User: The target is the protein with UniProt accession Q0ATU2: MLDKKARIRTSREYRNVFEKGKRLSGRFLIIYYVENALDNNRFGFITNKKIGMAVIRNRIKRQLRAIVREYQGQVKNKHDIVLVARAGIGKSSFEGMEKDYIAIMKKAGLFARNANKID
The starting antibody Fv, numbered sequentially along its heavy (HC) and light (LC) chains, is: VH: EVQLVESGGGLVQPGGSLRLSCAASGFTVSDNYMNWVRQAPGKGLEWVSIIYRRGSTDYASWAKGRFTISRDNSKNTLYLQMNSLRAEDTAVYYCAREYGSWEYYFDYWGQGTLVTVSS VL: AYDMTQSPSTLSASVGDRVTITCQASQSIDSWLAWYQQKPGKAPKLLIHKASSLESGVPSRFKGSGSGTEFTLTISSLQPDDFATYYCQQYDSWSGEAYTFGGGTKVEIK

Co-folded model of the target and the binder:
Amino acid sequence: MLDKKARIRTSREYRNVFEKGKRLSGRFLIIYYVENALDNNRFGFITNKKIGMAVIRNRIKRQLRAIVREYQGQVKNKHDIVLVARAGIGKSSFEGMEKDYIAIMKKAGLFARNANKID
Amino acid sequence: EVQLVESGGGLVQPGGSLRLSCAASGFTVSDNYMNWVRQAPGKGLEWVSIIYRRGSTDYASWAKGRFTISRDNSKNTLYLQMNSLRAEDTAVYYCAREYGSWEYYFDYWGQGTLVTVSS
Amino acid sequence: AYDMTQSPSTLSASVGDRVTITCQASQSIDSWLAWYQQKPGKAPKLLIHKASSLESGVPSRFKGSGSGTEFTLTISSLQPDDFATYYCQQYDSWSGEAYTFGGGTKVEIK
């Protein structure tokens, strides 16, 4: 899925994004994002138990990882980005999640200008 | 020139069914996010449903399970199947094209078709 | 939940008047707001997106402004063609629902 280098792995790394990052809400997602000191981006994913049973949370994580992988080449480098699933995300279709991700990332200014495969 | 023409409205009894059509011209329905929006007499606008470019669908919570959005790409036509109709579903129903791929506003609307649910 | 409150609900004005319509969000929506015009028996027509960006073909007497929680639509010199109902719509984001419209402002001939 995502390369090991592209993953936020530790509680300290997650806490840094939540404490120092900017927050932007979408329809089904919230992102927190902050510049990092690396050459690359790192992504983290949060699904809490309010979203549903473990099967549902695992499906949502897989769908979000697939979306991030699809567009990762278009994301400006040097950012740590945490995607937090909102409680209603389980009712969204995959394309609804994808549209929300694109909208949030564009509103945050995190897509590179000429690399956007969505008009 | 972009045109959207709704049809299929009429008088129906509570519990009944009705299928609305929206014929599109000047653009391809499957290249766009297409929506239904309704307006009860003397009231404001209320979003109903979306069909995404790859055919996924999402609904307002009150419509899910009763209403089904679909399309026929060979006819360039959007549909709304409405089942188990109630008096509060009485409204003018519009089809609307969403601008672009990541914004949530409507650049073109049809003229609407009236659905009256009455004993 | 992001509620959109429009005021006034009805406004009486004469041709040539300056008209101002207000839309208020319950939480900040930055600049992600659209304005629509709807004439009786007709579909809504998009006037403005992103709070202040005028759509092609819309007369320059229409101006949108604001950000955060308070937005205005101003018609600098009301014309006969402008007697209609105006709706705002937020398109930022919010919990559980999409495409939230204001209740509308009807602009009537005095």

Model: All structures and binding changes here are computed from modelled interfaces, not measured.

User: What does HC G100D + LC W94Y do?

Model: It gives a large predicted loss, so the starting design remains the template. HC Gly100 only grazes target Asp119, and LC Trp94 brushes target Gly26, Arg27 and Arg86. The variant cannot be placed reliably, leaving the cause unclear.

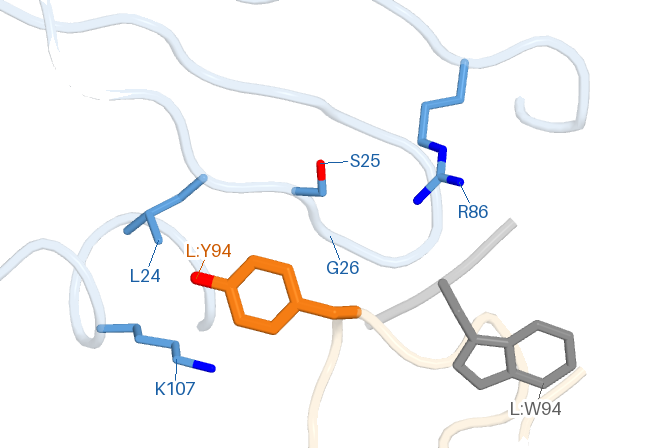
LC W94Y near target Gly26 and Arg86, with the old side chain gray, the new one orange and target residues blue. Each close-up shows one of several predicted models, with close polar atoms joined by dashes; the description keeps to bonds found in a majority of the models.

User: And HC D31N + LC W94Y?

Model: This pair is predicted to impair binding. HC position 31 has no lasting contact either way, while LC Tyr94 rests against target Arg86. These contacts do not explain the loss.

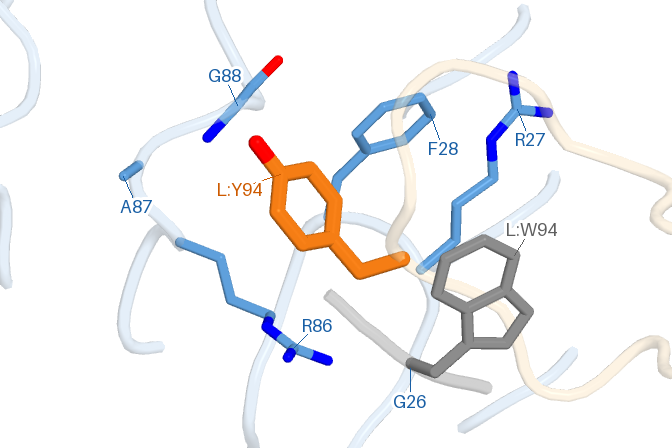
LC W94Y beside target Arg27, Arg86 and Gly88.

User: What about HC I50V + LC W94Y?

Model: It is computed to be unfavorable. Neither residue at HC position 50 engages the target steadily. LC Tyr94 now lies against target Ser25, and HC Trp102 gains contact with target Ile118 and Asp119. LC W94Y is the common suspect so far, but no step isolates it.

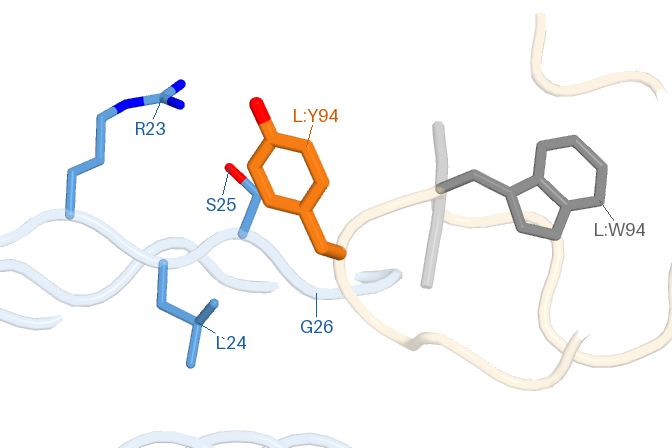
LC W94Y near target Ser25 and Gly26, with the old binder overlaid on the new pose.

User: How does HC D58S fare?

Model: It is predicted to be strongly deleterious. HC Asp58, in CDR-H2, hydrogen-bonds to the backbone and side chain of target Ser93. With serine, no dependable pose emerges; a short, uncharged side chain may be unable to hold this edge of the interface.

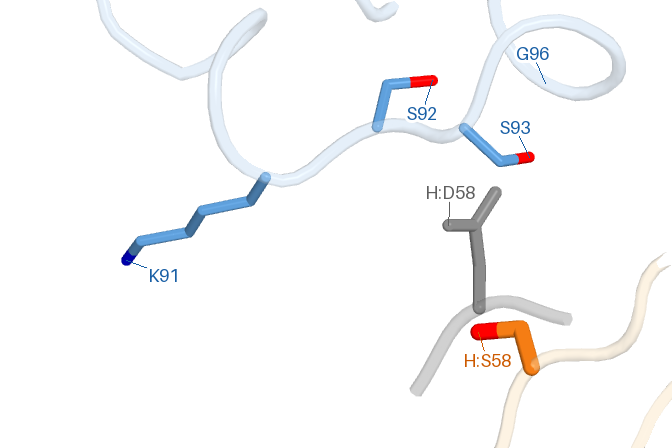
HC D58S near target Lys91 and Ser93.

User: What happens with LC K50D + LC Y91W?

Model: A large predicted gain makes this the template. LC Lys50 has no stable partner, whereas Asp50 forms a salt bridge with target Lys107. At LC position 91, tyrosine's backbone hydrogen bond to that lysine gives way to tryptophan packing against target Gly26 and Arg27. HC Glu103 also gains a salt bridge to target Lys106, and HC Tyr104 settles against target Arg27 and Asp100. Matching charges and a broader ring plausibly both help, though their shares are unknown.

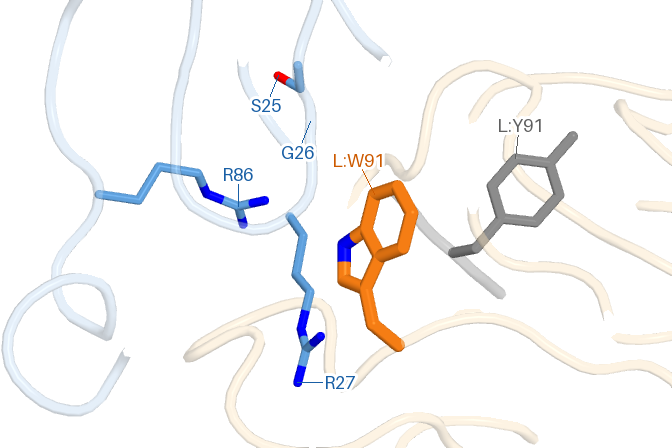
LC Y91W near target Gly26 and Arg27, with the old binder overlaid on the new pose.

User: What does LC S93E change?

Model: It is predicted to be neutral and is not kept. LC Ser93 makes a backbone hydrogen bond to target Arg86; glutamate forms a salt bridge there and hydrogen-bonds to the backbone of target Ala87 and Gly88. Meanwhile, HC Asp58 loses its bonds to target Ser93, which may offset the benefit.

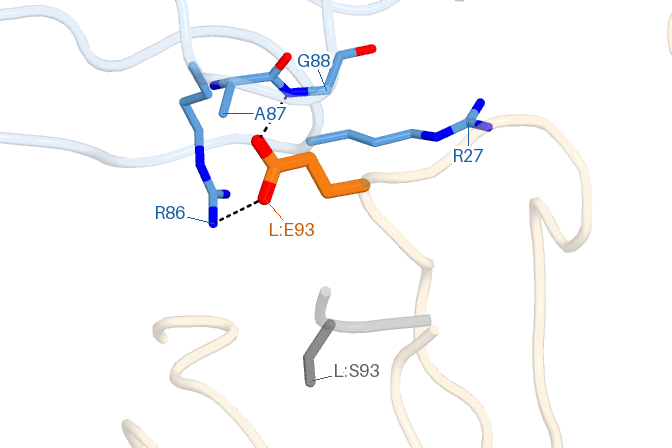
LC S93E near target Arg86, Ala87 and Gly88, with the old binder overlaid on the new pose.

User: And HC R54K + LC W32D + LC E97Y?

Model: Together they are predicted to be very harmful. In the template, HC Arg54 pairs with target Glu95 and Glu98, LC Trp32 covers target Ala103, Ile104 and Lys107, and LC Glu97 pairs with target Lys91. The variant has no trustworthy pose. Losing arginine's broad charged group, the aromatic surface or the acid could each matter.

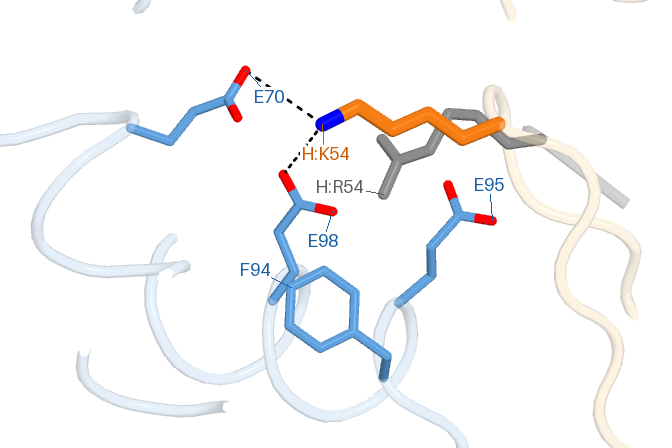
HC R54K near target Glu70, Glu95 and Glu98.

User: How about LC D50A + LC W91Y + LC W94Y?

Model: The predicted loss is large. These substitutions remove the acid facing target Lys107 and the tryptophan against target Gly26 and Arg27, and no reliable pose remains. That fits the earlier gain at LC positions 50 and 91, although replacing LC Trp94, which skims target Arg86, may contribute.

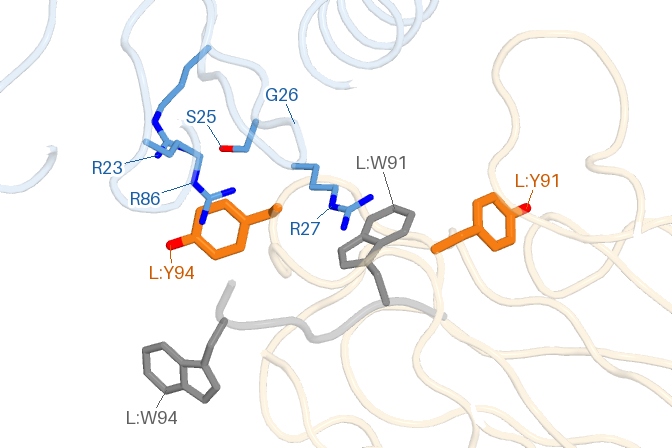
LC W94Y + LC W91Y near target Gly26, Arg27 and Arg86, with the old binder overlaid on the new pose.

User: What comes of HC D58E + HC E103W?

Model: This step is predicted to improve binding and becomes the template. HC position 58 trades hydrogen bonds with target Ser93 for a salt bridge to target Arg27, presumably through glutamate's longer reach. HC position 103 gives up its salt bridge to target Lys106 and lays a ring against target Lys99 and Ile102. Lysine's hydrocarbon stem and isoleucine suit aromatic packing, but neither substitution can be credited alone.

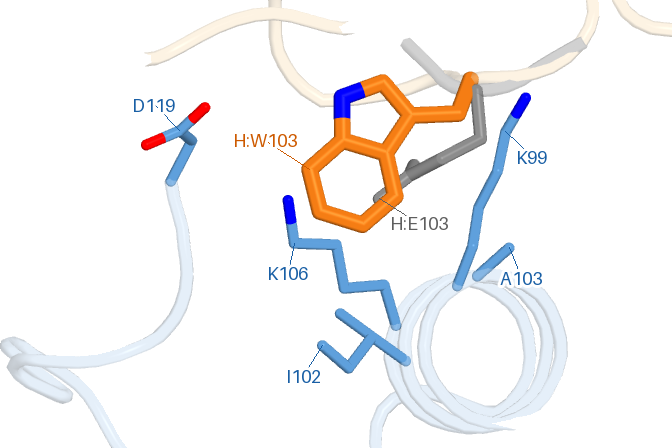
HC E103W near target Lys99, Ile102 and Lys106.

User: Does HC Y99G matter?

Model: It is predicted to be harmless, and the template stays. Neither tyrosine nor glycine holds a target contact here, suggesting that this CDR-H3 ring is dispensable.

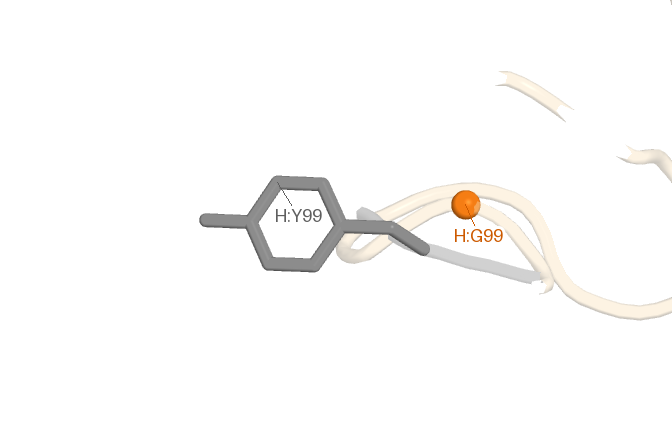
HC Y99G, with no target residue close enough to draw.

User: And HC S101E?

Model: Predicted binding is essentially unchanged, so it is not adopted. HC Ser101 only brushes target Lys106, and glutamate merely grazes target Asn116, finding no salt-bridge partner.

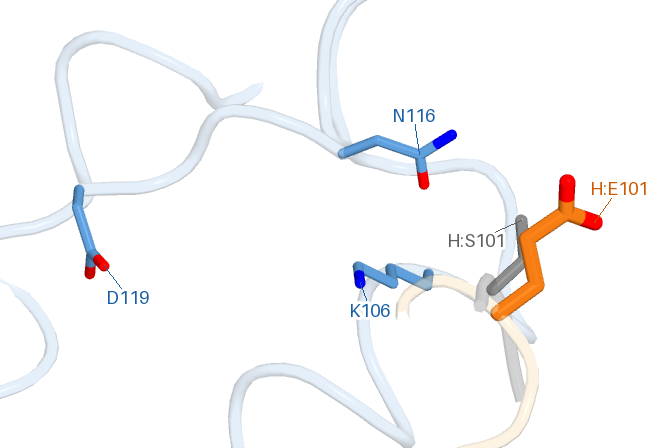
HC S101E near target Lys106, Asn116 and Asp119.

User: What about HC W102T + LC S93E?

Model: The pair is computed to be neutral, leaving the template as it is. HC Trp102 leans on target Lys107, a contact threonine loses. LC position 93 shifts from target Arg27 and Phe28 to a salt bridge with target Arg86 and hydrogen bonds to the adjoining backbone. A loss and a gain may cancel, or both may be small.

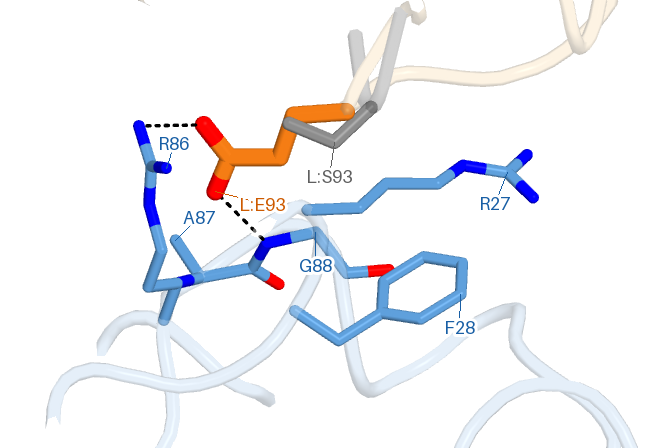
LC S93E near target Arg27, Arg86 and Gly88.

User: How does HC Y99G + LC S93E + LC W94Y turn out?

Model: It brings a slight predicted gain and becomes the template. HC position 99 still makes no steady contact. LC Glu93 again exchanges serine's contacts for target Arg86, Ala87 and Gly88, while LC Tyr94 sits against target Gly88, where tryptophan had only grazed target Arg86. LC Trp91 also reaches that arginine. Since LC W94Y earlier accompanies predicted losses, its effect may depend on its neighbors.

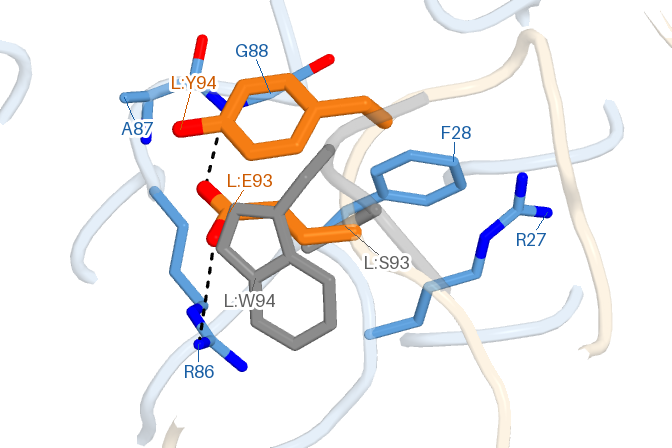
LC S93E + LC W94Y near target Arg86, Ala87 and Gly88.

User: What does HC S56K do?

Model: It is predicted to be neutral and is not carried forward. Lysine keeps serine's packing and backbone hydrogen bond to target Glu95, loses the side-chain bond and touches target Ser93. It forms no salt bridge, and the one between HC Glu58 and target Arg27 disappears.

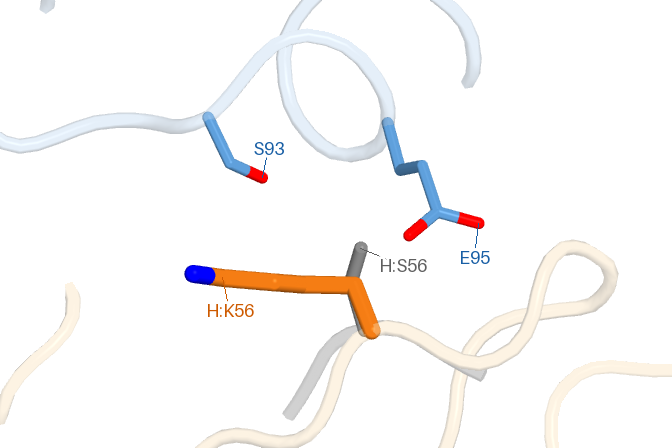
HC S56K near target Ser93 and Glu95.

User: Which design is best overall?

Model: The template carrying HC D58E + HC Y99G + HC E103W + LC K50D + LC Y91W + LC S93E + LC W94Y, with a confidently modelled interface and a large predicted gain over the start: VH: EVQLVESGGGLVQPGGSLRLSCAASGFTVSDNYMNWVRQAPGKGLEWVSIIYRRGSTEYASWAKGRFTISRDNSKNTLYLQMNSLRAEDTAVYYCAREGGSWWYYFDYWGQGTLVTVSS VL: AYDMTQSPSTLSASVGDRVTITCQASQSIDSWLAWYQQKPGKAPKLLIHDASSLESGVPSRFKGSGSGTEFTLTISSLQPDDFATYYCQQWDEYSGEAYTFGGGTKVEIK

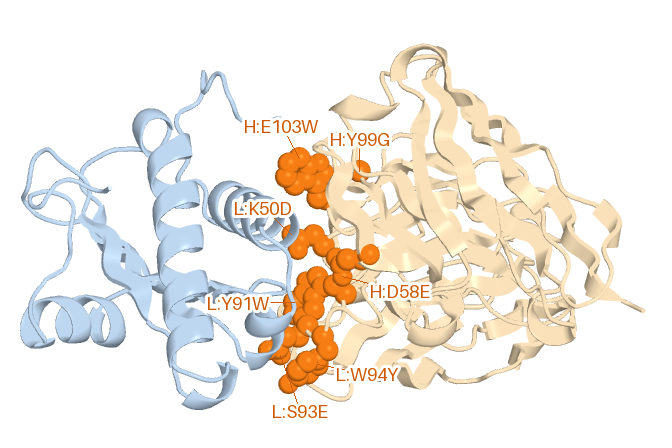
The final complex, with the target pale blue, the binder pale orange and substituted side chains as orange spheres.

User: What does this target want from a binder?

Model: The predictions favor acids facing its basic residues: LC Asp50 at target Lys107, HC Glu58 at target Arg27 and HC Glu98 at target Lys99. LC Glu93 pairs with target Arg86, though alone it brings no predicted gain. The acidic patch of target Glu70, Glu95 and Glu98 instead takes HC Arg54 and CDR-H2 backbone hydrogen bonds.

They also favor broad aromatic contacts: LC Trp91 over the target's Gly26 and Arg27 loop, with LC Trp32, HC Tyr33, HC Tyr52, HC Trp103 and HC Tyr104 along the target helix from Glu95 to Lys107. HC positions 56, 99 and 101 tolerate the substitutions tried.

The predictions argue against serine at HC position 58, and against combinations that replace LC Asp50 and LC Trp91, or HC Arg54, LC Trp32 and LC Glu97. They support LC Tyr94 only in the combination with LC Glu93 and HC Gly99.